Side-chain changes in a nanobody directed at an expansin-like protein

An arginine close to the end of the target chain puts a positive charge on a site built from strands and neighboring loops. The target is an expansin-like EG45 domain-containing protein from Pentapetalae, and the binder is a 113-residue nanobody. All structures here are modeled, and every effect on binding is a prediction rather than a measurement.

Target sequence: MSKPSSLHLLPWLPTFFLFAHLFHASLADLGTASQYSPPYTPTECYGSDATQFPSSNFFAAAGEGIWDNGAACGRQYLISCINSILPRACKHGETIQIKIVDRAQTALSKPIKEGTTMVLSNAALAAIADPNAPSLNIDFRQV

Starting nanobody: DVQLQASGGGSVQAGGSLRLSCVASQNVSDFNLMGWYRQVPGSQRERVALIANEFIEYAGSVEGRFTISRDNAKNSIYLQMNNLKPEDSAVYYCRAQLDGIYWGQGTQVTVSS

Structure prediction before any mutation:
Amino acid sequence: MSKPSSLHLLPWLPTFFLFAHLFHASLADLGTASQYSPPYTPTECYGSDATQFPSSNFFAAAGEGIWDNGAACGRQYLISCINSILPRACKHGETIQIKIVDRAQTALSKPIKEGTTMVLSNAALAAIADPNAPSLNIDFRQV
Amino acid sequence: DVQLQASGGGSVQAGGSLRLSCVASQNVSDFNLMGWYRQVPGSQRERVALIANEFIEYAGSVEGRFTISRDNAKNSIYLQMNNLKPEDSAVYYCRAQLDGIYWGQGTQVTVSS
Repeated sequence: MSKPSSLHLLPWLPTFFLFAHLFHASLADLGTASQYSPPYTPTECYGSDATQFPSSNFFAAAGEGIWDNGAACGRQYLISCINSILPRACKHGETIQIKIVDRAQTALSKPIKEGTTMVLSNAALAAIADPNAPSLNIDFRQV
Repeated sequence: DVQLQASGGGSVQAGGSLRLSCVASQNVSDFNLMGWYRQVPGSQRERVALIANEFIEYAGSVEGRFTISRDNAKNSIYLQMNNLKPEDSAVYYCRAQLDGIYWGQGTQVTVSS
């Protein structure tokens, strides 16, 4: 006679939606990184305004794959080093948060290796790897 | 100069719980990456839990049992550790990314079977 109300499904939709967001936010993407050196300004995101750089000096220039027509400016990622062609280059277990401040394609200083997912400041690369590594395989996830 | 003071370690039996605290000497915000790491003698320090903004990540070995939280008004992060196992025994270190990377002195957690 009385059916189980389909309303039980409706009250749970926001909870399911929230869980799905949390699960997706936990997933890391795989990519590559190189590094670039000073000068770091001007940038495509902020011009000569160096106050937009995080106080940690952990920042990056976005490669074309994540540039997103400039929407990448100000996005922050957690990144970790997976491996490198340089043996034992990664500081395993080290994770840092970086901010996108520039576009790698137009950055004044050219990276050691072009075409990576992102190009890290000297400080950011050194925090997760041997500074002599020409490039890294990284995991990254937006925060 | 930034100081991180970790506390709350101790000895418990397997299945027990502990709550770790870490207080920073300067203001922190949701956008600062903070977390907990642990180390047993002779091993590399390993990541346990991270928090940045609304993003939270756990090591697979502790997921579902540990909960990281932050209280910016107290410049603190916490680690609630439930259903502890002997393999969770380690020195636990808090870490903060502020104007650099800072580590706390560590607090010992010992879980007996």

Numbering is sequential along each chain and follows no antibody scheme. At the start, binder Leu33 in CDR1 rests against target Leu78, Thr95, Ile96 and Gln97. In CDR2, binder Glu57 forms a salt bridge with target Arg141. In CDR3, binder Arg95 pairs with target Glu94, while binder Gln97 and Ile101 lie against target Phe58. Each candidate is made from the working design, the best so far, and compared with it.

The first candidate changes valine 28 to isoleucine, at a CDR1 position with no stable target contact. The predicted consequence for complex formation is essentially nil. Isoleucine also fails to engage the target, and the starting sequence remains the working design.

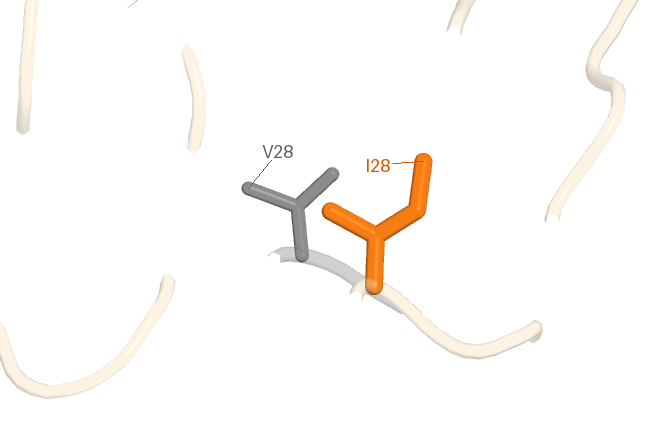
Valine 28 to isoleucine, with the old side chain gray and the new one orange; target residues, blue in other close-ups, are too distant to draw. Each close-up shows one of several predicted models, with close polar atoms joined by dashes; the text follows the consensus of the predictions, so the two can differ.

Glutamate 54 to aspartate shortens a CDR2 side chain that likewise has no lasting contact. After this change, the binder is expected to show about the same affinity. Asp54 meets target His24, apparently to little benefit, and the change is not adopted.

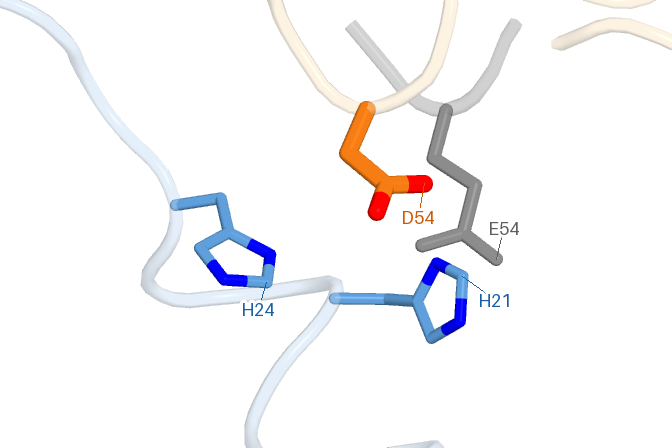
Glutamate 54 to aspartate, with target His21 and His24.

The next candidate combines valine 28 to isoleucine and glutamate 54 to aspartate with phenylalanine 55 to arginine. Binder Phe55, in CDR2, lies against target Leu78, Arg141 and Val143. The computed effect on binding is an improvement, and all three changes enter the working design. Arg55 keeps the contacts with Arg141 and Val143, binder Ala52 now reaches Leu78, and Ile28 and Asp54 make no stable contact. Arginine's long stem may pack well enough to offset the nearby like charge, but position 55 is not tested alone, so the gain belongs to the combination.

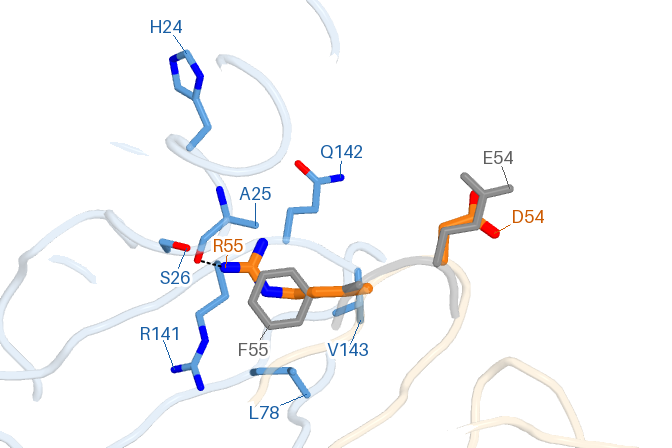
Phenylalanine 55 to arginine and glutamate 54 to aspartate, with target His24, Leu78, Arg141 and Val143.

Asparagine 32 to aspartate places a charge on a CDR1 residue that only grazes target Gln97. The predicted consequence for complex formation is a large gain, and the change is carried forward. Asp32 settles against Gln97, and binder Leu98 gains a main-chain hydrogen bond with target Ser56, although binder Phe31 loses its backbone bond to target Gln97. Since the side chain hardly differs in size, a small reseating of the loops may underlie the gain.

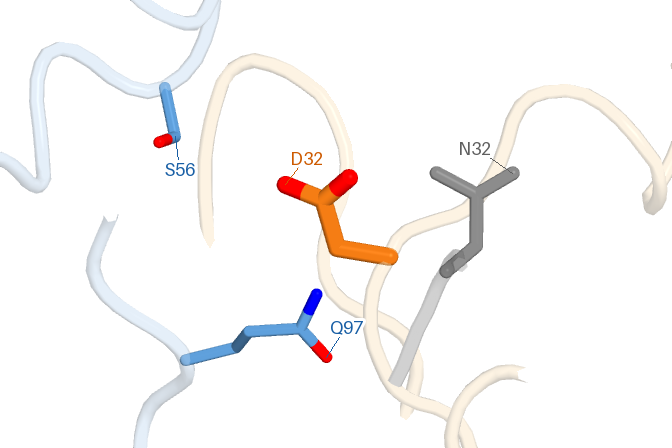
Asparagine 32 to aspartate, with target Ser56 and Gln97.

Leucine 98 to valine alters the CDR3 residue whose backbone now bonds to target Ser56. Afterward, modeled affinity is on a par with the working design. Val98 merely brushes target Ser55 and Ser56, suggesting that the hydrogen bond is dispensable by itself. Leucine is retained.

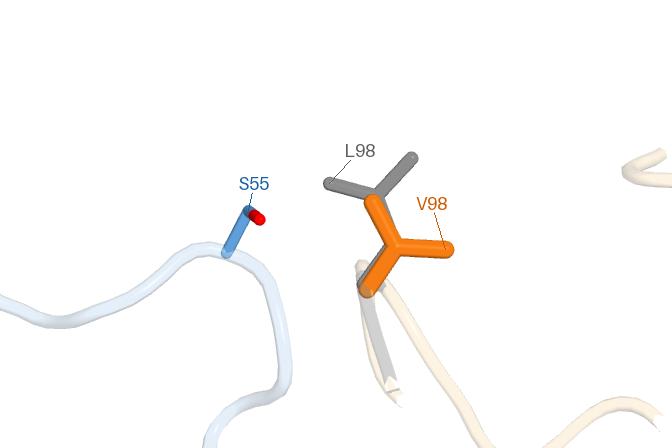
Leucine 98 to valine, with target Ser55.

Leucine 33 to threonine replaces the side chain that, in the working design, covers target Leu78, Thr95 and Ile96. The predicted effect on binding is a large reduction. Thr33 contacts only target Gln97, and is probably too short and polar to fill the largely nonpolar patch.

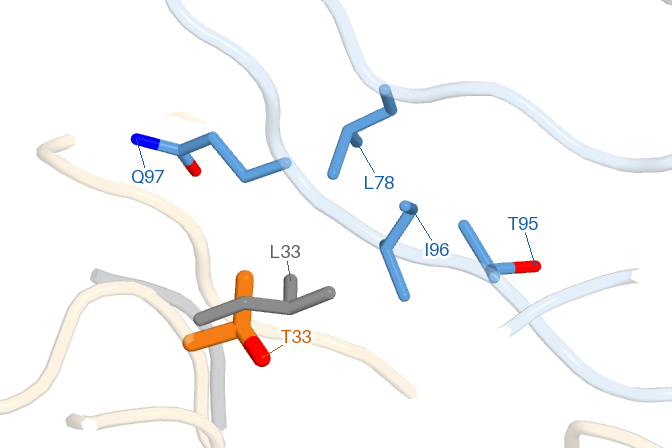
Leucine 33 to threonine, with target Leu78, Thr95, Ile96 and Gln97.

Aspartate 32 to threonine, arginine 95 to glycine and leucine 98 to methionine come together. Binder Asp32 contacts target Gln97, Arg95 bonds to target Glu94 and the Thr95 backbone, and Leu98 bonds to target Ser56. The computed result for complex formation is a heavy loss. No reliable bound arrangement emerges. Removal of the salt bridge is a plausible cause, though the three changes cannot be separated.

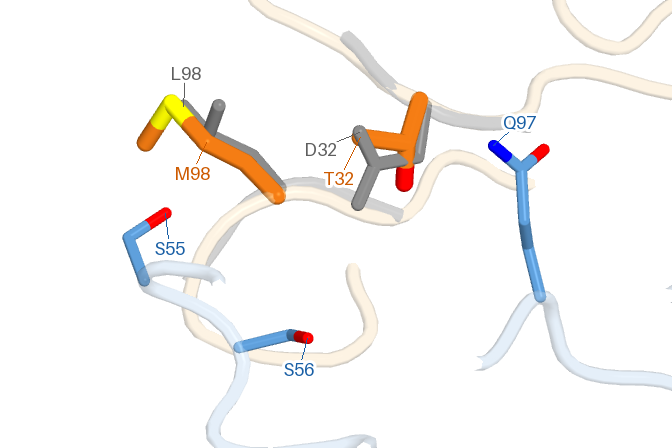
Aspartate 32 to threonine and leucine 98 to methionine, overlaid on the earlier pose, with target Ser55, Ser56 and Gln97.

Another candidate changes leucine 50 to methionine, arginine 55 to leucine and isoleucine 101 to leucine. Binder Leu50 in CDR2 touches target Thr95, and Ile101 touches target Phe58. Binder Arg55 lies along target Arg141 and Val143 and bonds to the Gln142 backbone. After these changes, expected affinity falls. Met50 and Leu101 keep their partners, Leu101 adds target Ile96, and binder Leu33 gains a backbone bond to target Gln97. Leu55, however, touches only target Leu78, so losing hold of the chain end may outweigh the additions.

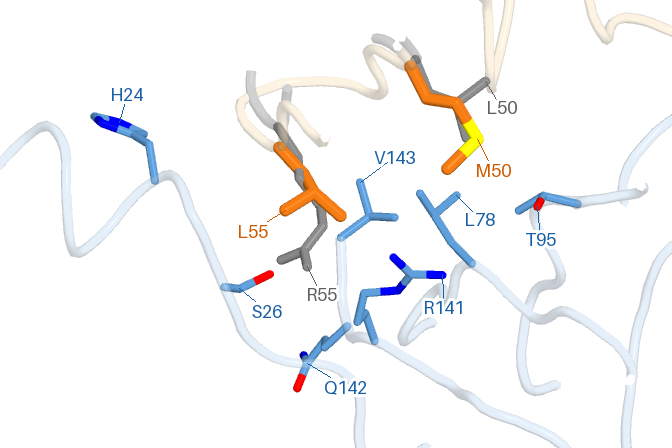
Arginine 55 to leucine and leucine 50 to methionine, with target Leu78, Thr95, Arg141, Gln142 and Val143.

Alanine 52 to valine enlarges a small CDR2 residue beside target Val143. The modeled effect on binding is a sharp reduction. Val52 touches both Leu78 and Val143 of the target, but binder Leu33 parts from target Thr95 and binder Arg55 from target Arg141. The extra bulk seems to wedge neighboring contacts apart.

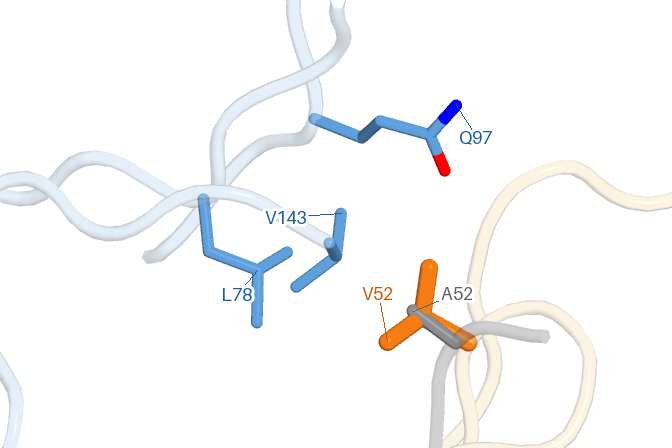
Alanine 52 to valine, with target Leu78, Gln97 and Val143.

Asparagine 53 to glutamine lengthens a CDR2 residue with no regular partner on the target. The prediction for complex formation is no appreciable difference. Gln53 just reaches target Val143, presumably too lightly to matter, and the working design stands.

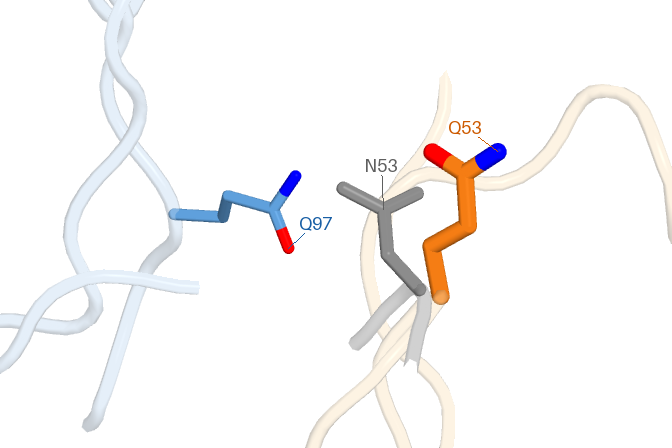
Asparagine 53 to glutamine, with target Gln97.

Leucine 33 to asparagine, arginine 55 to leucine and glutamine 97 to tyrosine span all three binder loops. Leu33 covers the target's Leu78 patch, Arg55 holds its chain end, and binder Gln97 contacts target Phe58 and Gln97, bonding to the latter's backbone. After these changes, predicted affinity is far lower. The binder cannot be placed with confidence. A polar group on the nonpolar patch, a bulky ring at a hydrogen-bonding position and the loss of arginine could each contribute.

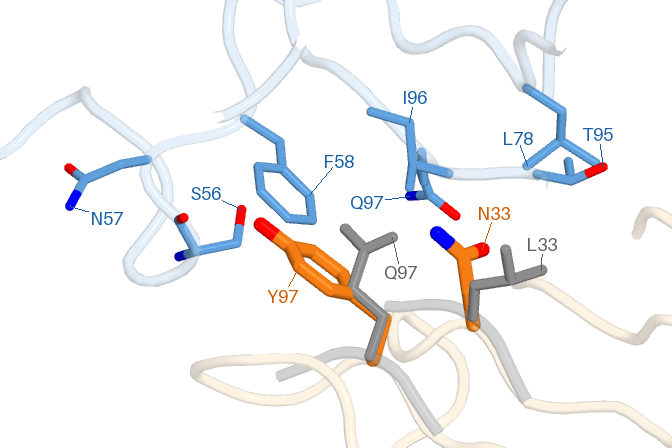
Glutamine 97 to tyrosine and leucine 33 to asparagine, overlaid on the earlier pose, with target Phe58, Leu78, Thr95, Ile96 and Gln97.

Arginine 55 to histidine is next joined by glutamate 57 to glutamine and leucine 98 to lysine. Binder Arg55 and Glu57 both contact target Arg141, Glu57 through a salt bridge, and Leu98 bonds to target Ser56. The computed effect on binding is a large reduction. His55 keeps only target Val143, Gln57 skims Arg141, and Lys98 skims target Ser55 and Ser56. Binder Arg47 in the framework is no longer near Arg141 either. The likely cost is a weakened hold on that arginine, though no single change is isolated.

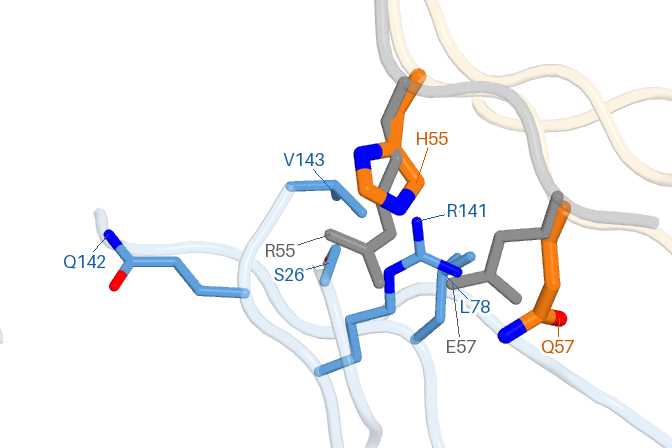
Arginine 55 to histidine and glutamate 57 to glutamine, with target Leu78, Arg141, Gln142 and Val143.

Leucine 33 to isoleucine, aspartate 99 to asparagine and isoleucine 101 to threonine alter residues resting on the target's Leu78 patch, Ser55 and Phe58, respectively. The predicted consequence for complex formation is a large loss. The model gives no dependable contacts to explain it. Reshaping one hydrophobic side chain while making another smaller and more polar may loosen CDR1 and CDR3 together.

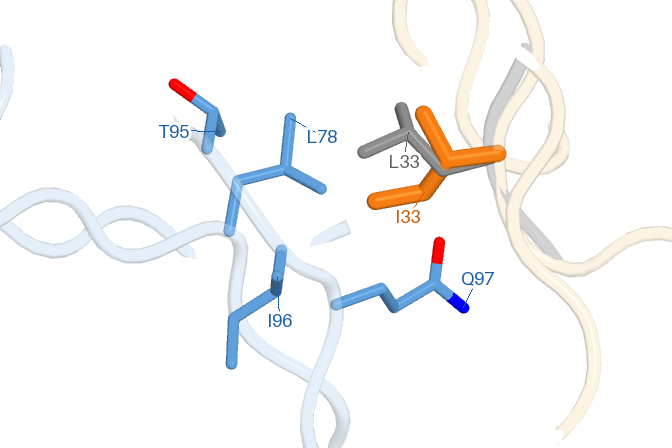
Leucine 33 to isoleucine, overlaid on the earlier pose, with target Leu78, Thr95, Ile96 and Gln97.

Leucine 33 to alanine leaves a methyl group where leucine meets target Leu78, Thr95 and Ile96. After this change, the binder is expected to have much lower affinity. It finds no well-defined position on the target, which suggests that leucine's packing anchors the interface.

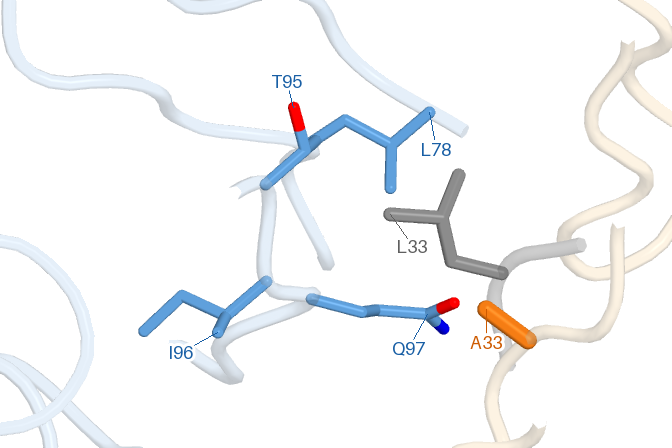
Leucine 33 to alanine, with target Leu78, Thr95, Ile96 and Gln97.

Aspartate 32 to valine, leucine 50 to aspartate and glycine 100 to proline form the next candidate. The first two original residues touch target Gln97 and Thr95, respectively, and Gly100 in CDR3 grazes target Ser56. The modeled effect on binding is a steep reduction. The bound geometry is uncertain, but possible causes include a buried charge at position 50, a constrained CDR3 backbone and the removal of Asp32.

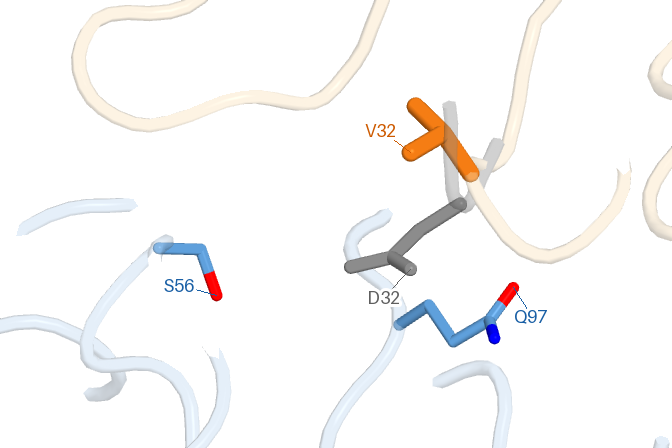
Aspartate 32 to valine, overlaid on the earlier pose, with target Ser56 and Gln97.

Asparagine 53 to tryptophan is combined with leucine 98 to tryptophan and glycine 100 to aspartate. Binder Asn53 has no stable partner, while Leu98 bonds to target Ser56 and Gly100 brushes it. The predicted consequence for complex formation is little or no difference. Trp53 rests on target Val143, Trp98 preserves the main-chain bond, and Asp100 makes no lasting contact. Binder Leu33 adds a backbone bond to target Gln97, and binder Arg55 reaches target Leu78. These positions appear to have room for bulk, though it is unclear why the new contacts bring no gain. The changes are not kept.

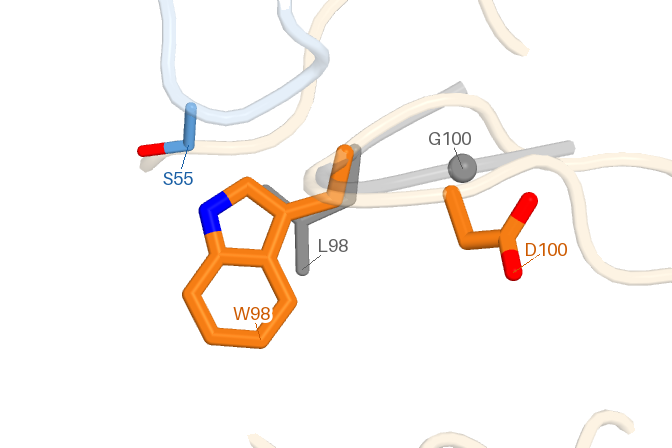
Leucine 98 to tryptophan and glycine 100 to aspartate, with target Ser55.

Glutamine 97 to serine shortens the binder residue that lies against target Phe58 and Gln97 and bonds to the target backbone. Afterward, computed affinity is far below that of the working design. No convincing complex forms in the model, probably because serine lacks the reach to supply both packing and hydrogen bonding.

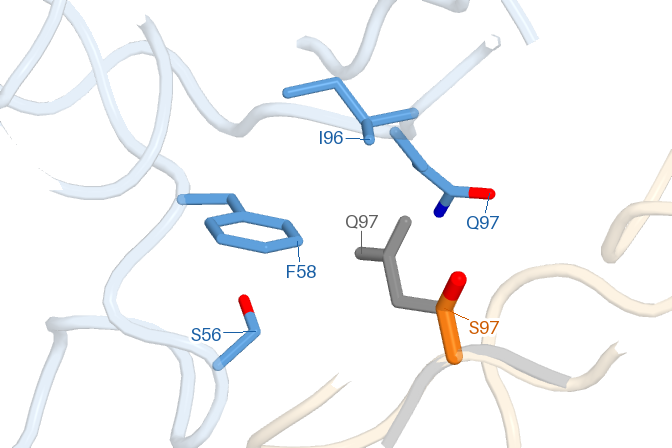
Binder glutamine 97 to serine, overlaid on the earlier pose, with target Ser56, Phe58, Ile96 and Gln97.

Leucine 33 to tyrosine puts an aromatic ring in place of the side chain touching target Leu78, Thr95 and Ile96. The predicted effect on binding is a large reduction. The binder again has no trustworthy placement. Together with the threonine and alanine results, this suggests that the patch selects for leucine's size and shape.

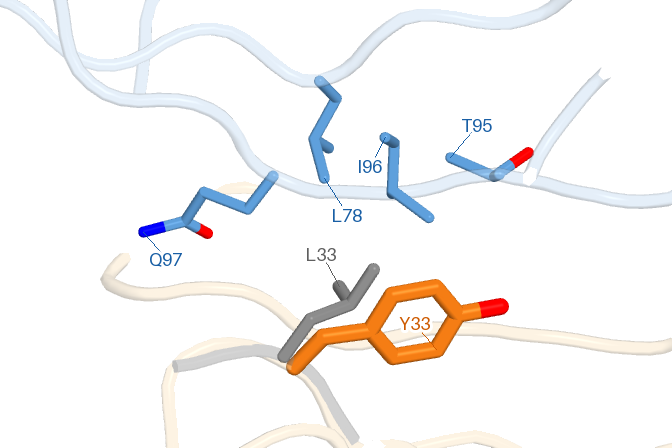
Leucine 33 to tyrosine, with target Leu78, Thr95, Ile96 and Gln97.

The best design overall is the fourth candidate, which carries Ile28, Asp32, Asp54 and Arg55. Its predicted binding is far better than that of the start, with moderate confidence in the modeled interface.

Final nanobody: DVQLQASGGGSVQAGGSLRLSCVASQNISDFDLMGWYRQVPGSQRERVALIANDRIEYAGSVEGRFTISRDNAKNSIYLQMNNLKPEDSAVYYCRAQLDGIYWGQGTQVTVSS

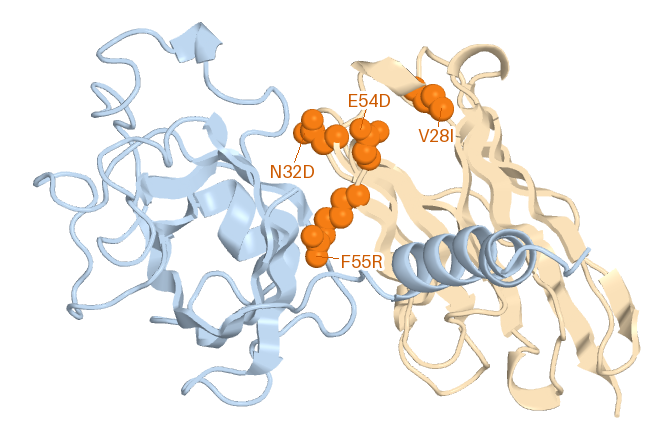
The final complex, with the target pale blue, the binder pale orange and side chains that differ from the start as orange spheres.

The predictions favor a binder that fits closely along the target segment from Gly93 to Gln97. Single changes give the clearest support for leucine at binder position 33 over target Leu78, Thr95 and Ile96, aspartate at 32 beside target Gln97, a small alanine at 52 near target Val143, and glutamine at 97 reaching target Phe58 and the strand backbone. Combined changes give weaker support for binder Arg95 opposite target Glu94, binder Glu57 and Arg55 around target Arg141, and hydrophobic side chains at binder positions 50 and 101.

Binder positions 28, 53, 54, 98 and 100 accept some substitutions with little predicted effect. The changes to avoid are a smaller, polar or aromatic residue at 33, added bulk at 52 and a shortened side chain at 97, along with, less certainly, the loss of the salt bridges to target Glu94 and Arg141.